Designing a minibinder for the Rap1a immunity protein domain-containing protein of Enterobacterales

Target sequence: MSGEKFLAAWLAKDNEQEQLKANMYLLGVMDATEGKSWCGYTVALPGSLRESIYSYFRKLPENRKKEAAVSLITEALAQDLPCKKGVQP

Starting binder: MKDLFNMSKKERLEVYKEMLEEVAKEKGMSTEELLKLAEEDLKKNGITNYSEDAVIAYAMGMN

Here is the predicted structure of the unmutated complex.
Amino acid sequence: MSGEKFLAAWLAKDNEQEQLKANMYLLGVMDATEGKSWCGYTVALPGSLRESIYSYFRKLPENRKKEAAVSLITEALAQDLPCKKGVQP
Amino acid sequence: MKDLFNMSKKERLEVYKEMLEEVAKEKGMSTEELLKLAEEDLKKNGITNYSEDAVIAYAMGMN
Repeated sequence: MSGEKFLAAWLAKDNEQEQLKANMYLLGVMDATEGKSWCGYTVALPGSLRESIYSYFRKLPENRKKEAAVSLITEALAQDLPCKKGVQP
Repeated sequence: MKDLFNMSKKERLEVYKEMLEEVAKEKGMSTEELLKLAEEDLKKNGITNYSEDAVIAYAMGMN
């Protein structure tokens, strides 16, 4: 699923099924990548991180929104919540 | 309905395992096929060194 398709589903006004699918996708990505690409479950629940991810997508150039949503979500989380075990931010 | 966003990762994974057969059936494939597709998609996107539980979690979101 592309980033633009994910975002469209996530913001699908009056379509609870699409929003549920997008939220399940987001949880899956977060659970699959936490502890590797980003580290934040000790300080945040998944629900509290949604705004950071949305802000990241809002700032993306249009050509980047065609990239895989899993990669873009992971980048958004790693930017704000990097794993700090000897790695520079 | 369970609030997946407000439970621990461990608790979420148990819910995912309960849903796995139903989700695969809705997509018209076996659970083995669904998990294989999820793992391949993770690898394609450069996400490696993940657990079996991570593949299950990712598979739940693949609509």

All structures and binding outcomes here are computed predictions, and none has been measured.

If a candidate with the binder mutation L42P were built, would it be expected to bind better than the starting design, our first baseline?

Prediction: Probably not; it falls short. L42, in the binder's second helix, only grazes target A32, yet with proline there the complex cannot be modelled reliably. Proline lacks a backbone amide hydrogen, so it may disrupt the helix.

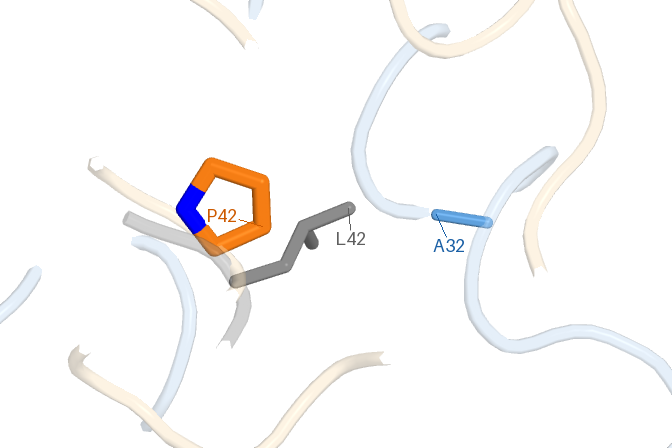
L42P beside target A32, with the old side chain in gray, the new one in orange and the target in blue. Dashes in these pictures mark polar contacts in a single prediction; the description keeps to bonds found in a majority of the models.

Is the I47Q candidate worth pursuing?

Prediction: No, it binds worse. Both side chains rest against target T33 from a binder loop. New hydrogen bonds from the loop's backbone to target K36 do not make up the difference, suggesting that this spot prefers a nonpolar side chain.

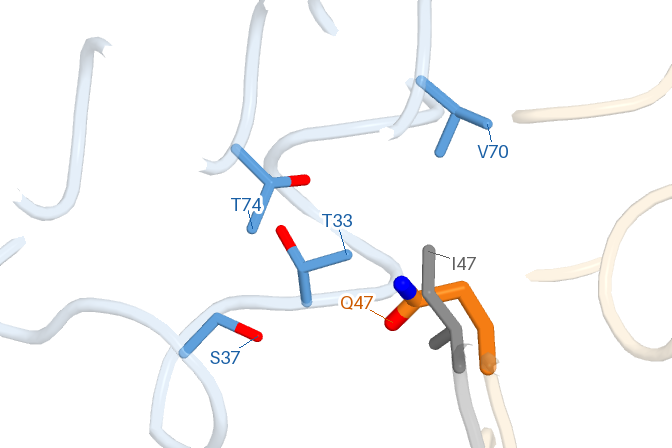
I47Q with target T33, S37, V70 and T74.

Which way does the computed affinity move with N49D?

Prediction: Upward. The loop asparagine simply lies against target K36. Aspartate keeps that contact and adds a salt bridge and a backbone hydrogen bond, so pairing with the lysine's positive charge plausibly helps. The binder also shifts, bringing its L4 and M19 against target L20. N49D joins the baseline.

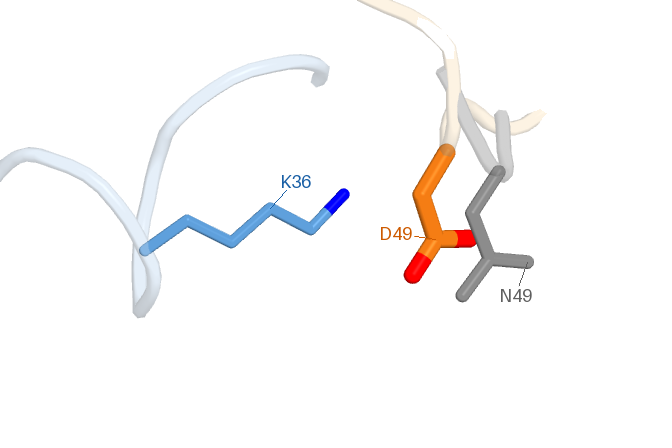
N49D beside target K36, with the old binder overlaid on the new pose.

Claim: Y16M gives a better predicted binder than the baseline. Agree or disagree?

Prediction: Disagree; it binds worse. Methionine in the binder's first helix meets target M24 as tyrosine does, but binder L4 loses target L20, N23 and L27. The aromatic ring may help hold those neighboring contacts in place.

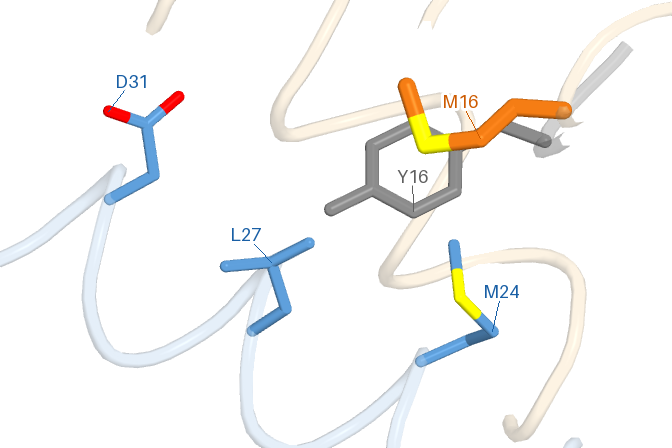
Y16M with target M24, L27 and D31.

Is A54S expected to let the binder engage the target more strongly?

Prediction: No, less strongly. Alanine in the binder's third helix sits against target D31. Serine hydrogen-bonds to that residue's backbone and touches target A32, while binder L4 and M19 lose target L20. The polar bond seems to come at the expense of hydrophobic contact.

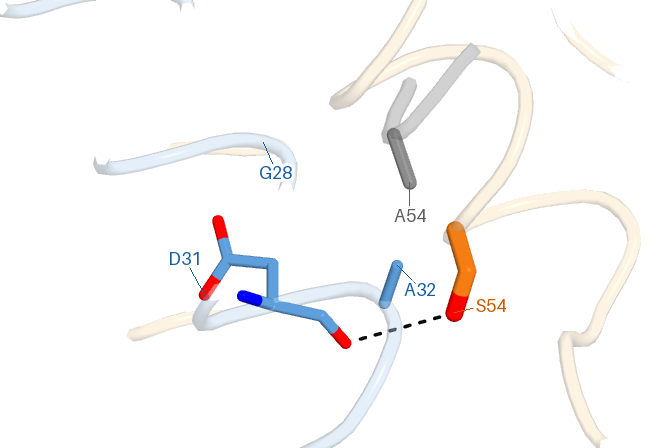
A54S with target G28, D31 and A32.

Would a candidate carrying both K2I and N45H be expected to beat the baseline?

Prediction: Most likely, yes. In the binder's N-terminal loop, K2 has no lasting partner, whereas isoleucine reaches the hydrophobic target L20. In the second helix, histidine retains asparagine's contact with target V70. The isoleucine offers a tempting explanation, but neither mutation is tested alone. Both enter the baseline.

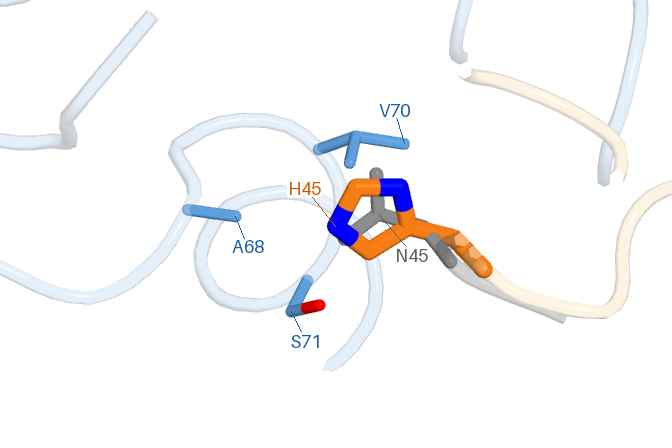
N45H with target A68, V70 and S71.

Does E26R deserve to be pursued?

Prediction: No, it binds far worse. E26, in the binder's first helix, brushes target Q17 and K21. Arginine finds no stable partner, and binder I2, V15 and M19 lose target L20, M24 and K21, respectively. A positive charge near target K21 may unsettle this region.

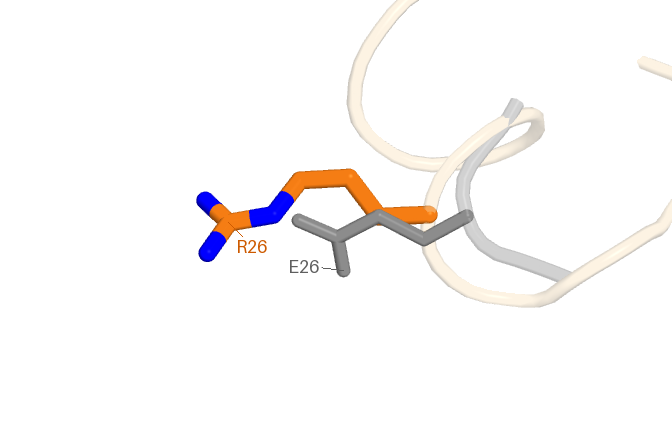
E26R, with the old binder overlaid on the new pose and no target residue near enough to draw.

Where does the modelled affinity go with E22V?

Prediction: Nowhere much; it stays about level. E22, in the binder's first helix, hydrogen-bonds to target Q17, which valine only skims. Binder E26 picks up a hydrogen bond to that glutamine, perhaps compensating. The baseline keeps E22.

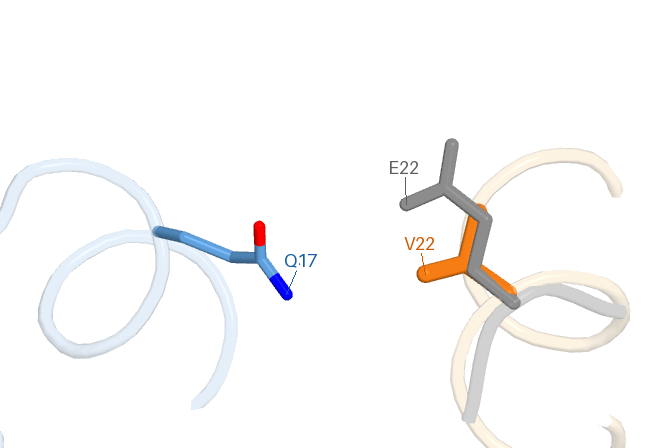
E22V beside target Q17.

Claim: E26D improves predicted binding. Agree or disagree?

Prediction: Disagree; it is about equal. The shorter aspartate gives up glutamate's faint contacts with target Q17 and K21 at no evident cost. Arginine's penalty here therefore probably reflects its charge or bulk more than the loss of those contacts. The baseline is unchanged.

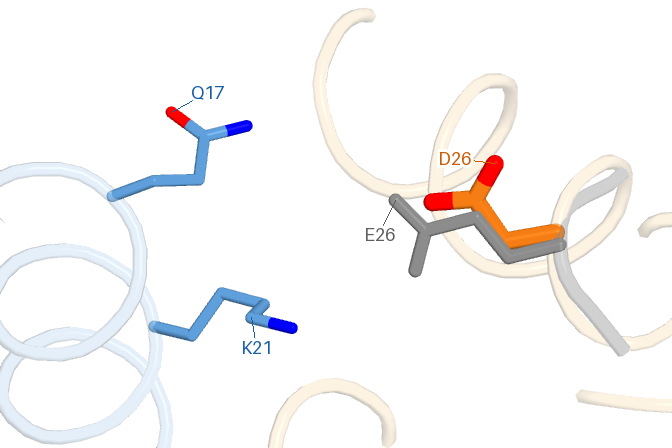
E26D with target Q17 and K21.

Should we expect M1S to strengthen the binder's hold?

Prediction: Yes, it holds more strongly. The binder's N-terminal methionine lies against target E16, while serine hardly reaches it. The contacts do not explain the gain, though a small polar residue may suit a spot beside an acid. M1S is carried forward.

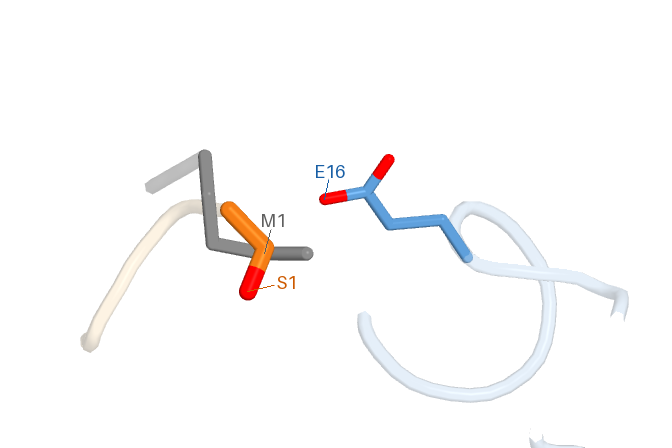
M1S beside target E16.

If F5E and I47L were made together, would the candidate be expected to outdo the baseline?

Prediction: Probably not; it falls far short. F5, in the binder's N-terminal loop, nestles among target N23, L27, P46 and R50, and glutamate trades all this for a salt bridge to that arginine. Binder loop residue 47 moves from target A32 and T33 to V70. The pose shifts, and binder I2 and L4 lose target L20. Losing the ring is a plausible cause, but either mutation could contribute.

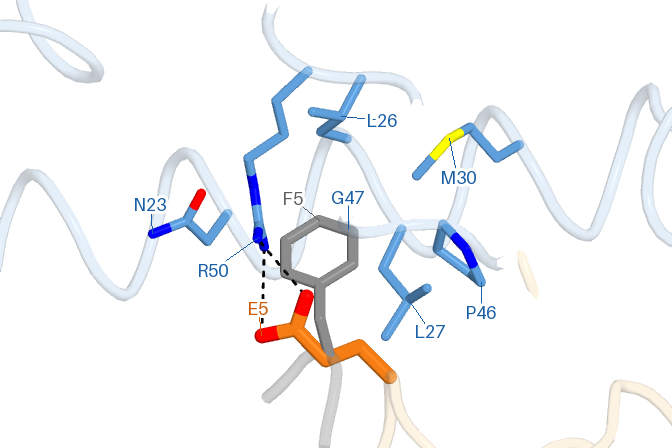
F5E among target residues including N23, L27, P46 and R50.

Is R12K worth taking further?

Prediction: No, it binds far worse. Arginine in the binder's first helix leans on target L27, while lysine makes no consistent contact. Binder D49 also loses its salt bridge to target K36, and binder I2 leaves target L20. Positive charge alone is apparently not enough here.

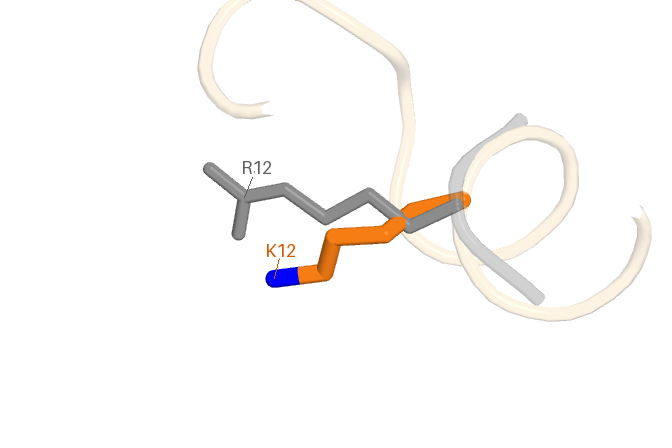
R12K, with the old binder overlaid on the new pose and no target residue within drawing range.

In which direction do F5I and G61S together move the computed affinity?

Prediction: Sharply downward. Isoleucine keeps the ring's contacts with target L27, P46 and R50, exchanging target N23 for G47. In the binder's third helix, serine settles against target Y25, which glycine only grazes. Binder I2 and L4 again lose target L20. A branched side chain may replace the ring poorly, or serine may crowd its site; this pair cannot separate the two.

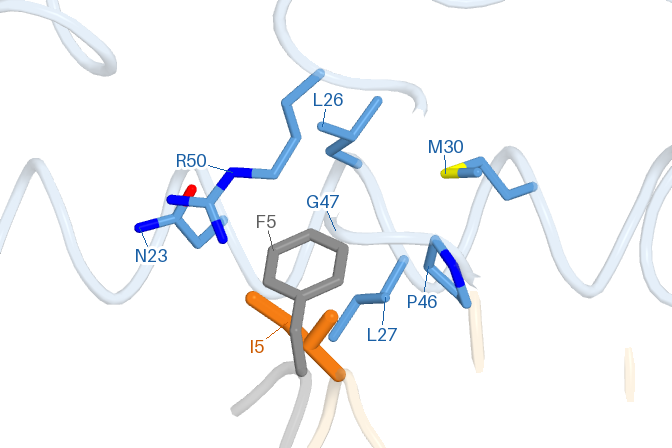
F5I among target residues including N23, L27, P46, G47 and R50.

Claim: the D49W candidate is expected to bind better than the baseline. Agree or disagree?

Prediction: Disagree; it binds worse. Tryptophan still touches target K36 from the binder's loop but lacks aspartate's salt bridge and backbone hydrogen bond. Since asparagine also trails aspartate, those polar interactions probably matter more than contact alone.

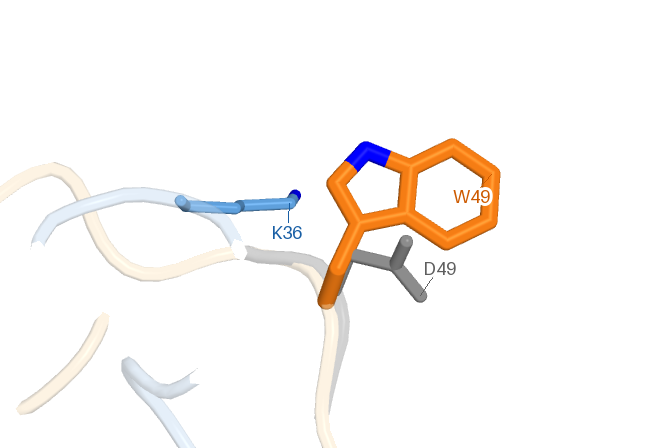
D49W beside target K36.

Will T31V with A57M give stronger modelled engagement?

Prediction: No, much weaker. Binder position 31, in the second helix, has no persistent target contact either way. In the third helix, methionine keeps alanine's backbone hydrogen bond with target Y25 and also reaches target M24, L27, G28 and D31. Meanwhile binder R12 loses target L27, and binder V15 loses target M24. Methionine may be displacing them, although an effect of T31V cannot be excluded.

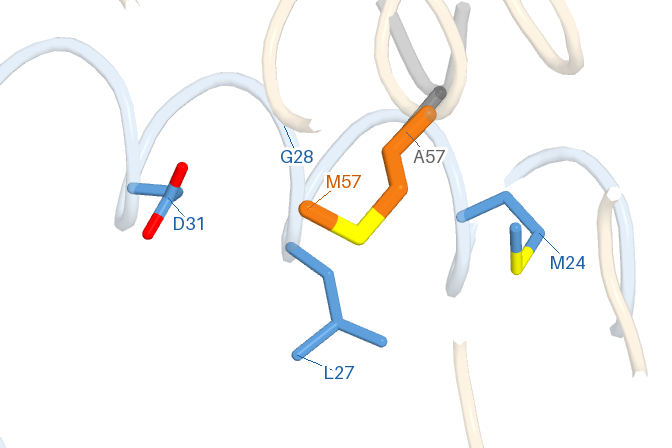
A57M with target M24, L27, G28 and D31.

Supposing the S1F candidate were built, would its expected binding surpass the baseline's?

Prediction: Probably not; it trails by a wide margin. Where the terminal serine skims target E16, phenylalanine reaches target N23, L26, L27, M30 and P46, overlapping the patch used by binder F5. Binder I2 moves from target L20 to P46, and binder R12 loses target L27. The extra ring seems to pull the loop into a poorer arrangement.

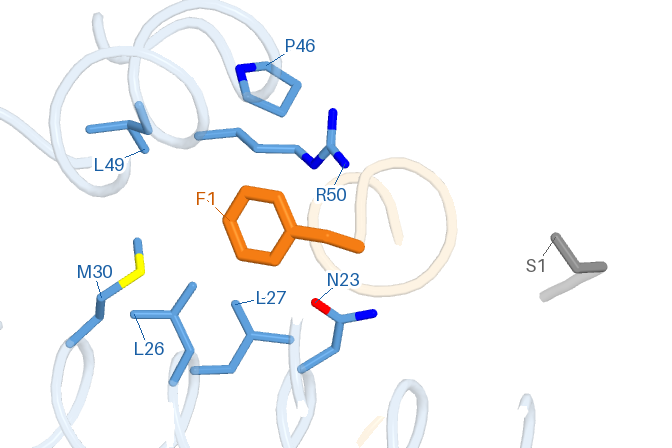
S1F with target residues including N23, L27, M30 and P46, the old binder overlaid on the new pose.

Is the combination of M19E and M60Y worth pursuing?

Prediction: No, it binds far worse. M19, in the binder's first helix, covers target L20, K21 and M24, while glutamate retains only L20. In the third helix, tyrosine keeps methionine's contacts with target K21 and M24 and adds L20. Binder E26 loses the salt bridge it makes to target K21 in this baseline, and binder D53 approaches the like-charged target D31. Burying a charge, adding bulk or both could be responsible.

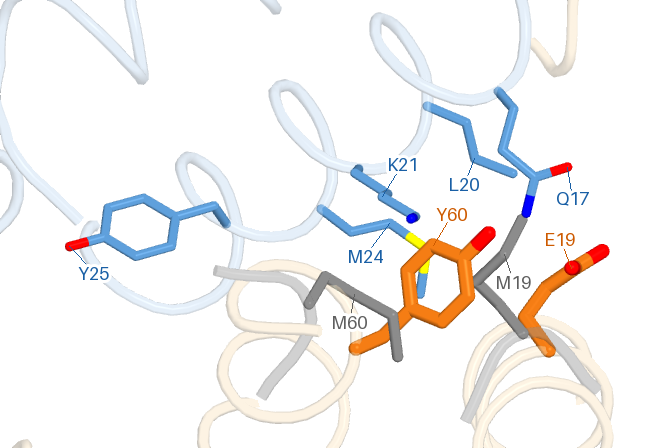
M19E and M60Y with target Q17, L20, K21, M24 and Y25.

Which way does R12H send the predicted affinity?

Prediction: Far downward. Histidine preserves the first helix's contact with target L27, but binder L4 loses target L20 and binder M60 loses target K21. With lysine also faring badly, arginine's long reach and flat guanidinium group may both be needed.

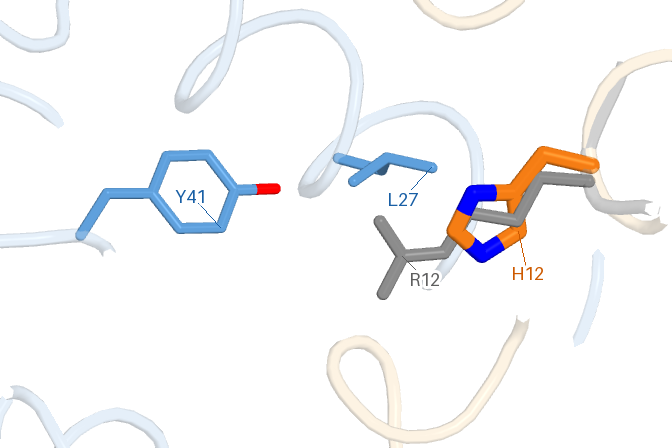
R12H with target L27 and Y41.

Claim: L4F makes a better modelled binder. Agree or disagree?

Prediction: Disagree; it binds far worse. Leucine in the binder's N-terminal loop fits against target L20, N23, M24 and L27, while phenylalanine keeps only M24 and L27. Binder V15 and M60 also lose target M24 and K21, respectively. The rigid ring probably fits this surface less well.

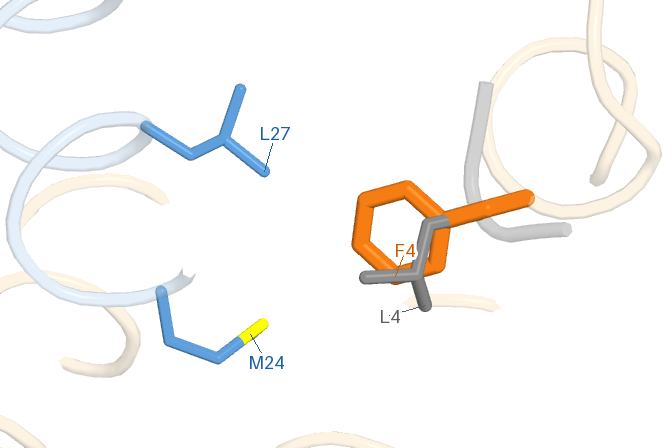
L4F with target M24 and L27, the old binder overlaid on the new pose.

The best design overall carries M1S, K2I, N45H and N49D. It is predicted to bind far better than the starting design, and its interface is modelled with confidence.

Final binder: SIDLFNMSKKERLEVYKEMLEEVAKEKGMSTEELLKLAEEDLKKHGITDYSEDAVIAYAMGMN

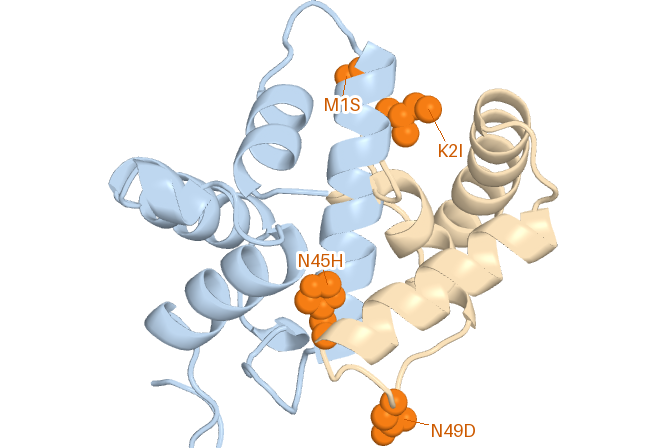
The final complex, with the target in pale blue, the binder in pale orange and the mutated side chains as orange spheres.

For this target, the predictions favor close-fitting, largely hydrophobic cover over the helix bearing target L20, K21, M24 and L27. Binder I2, L4 and F5 supply it from the N-terminal loop, with F5 extending to target P46 and R50, and binder V15, Y16, M19 and M60 supply it from the helices. Single mutations support leucine at binder position 4, arginine at 12, tyrosine at 16 and a small polar residue at 1. The case for binder I2, F5, M19, H45, A57 and M60 rests on contacts and paired mutations.

Farther along the interface, the predictions favor aspartate at binder position 49 to pair with target K36, nonpolar isoleucine at 47 against target A32 and T33, and alanine at 54 against target D31 and A32. Binder H45 and Y58 cover target V70. Near target K21, either acidic residue serves at binder position 26.

The predictions argue against proline at binder position 42, arginine at 26, and aromatic bulk at 1, 4 or 49. They also caution against judging a mutation by its own new contacts, since candidates that gain a hydrogen bond or extra packing often score worse while losing existing contacts around target L20, M24 and L27.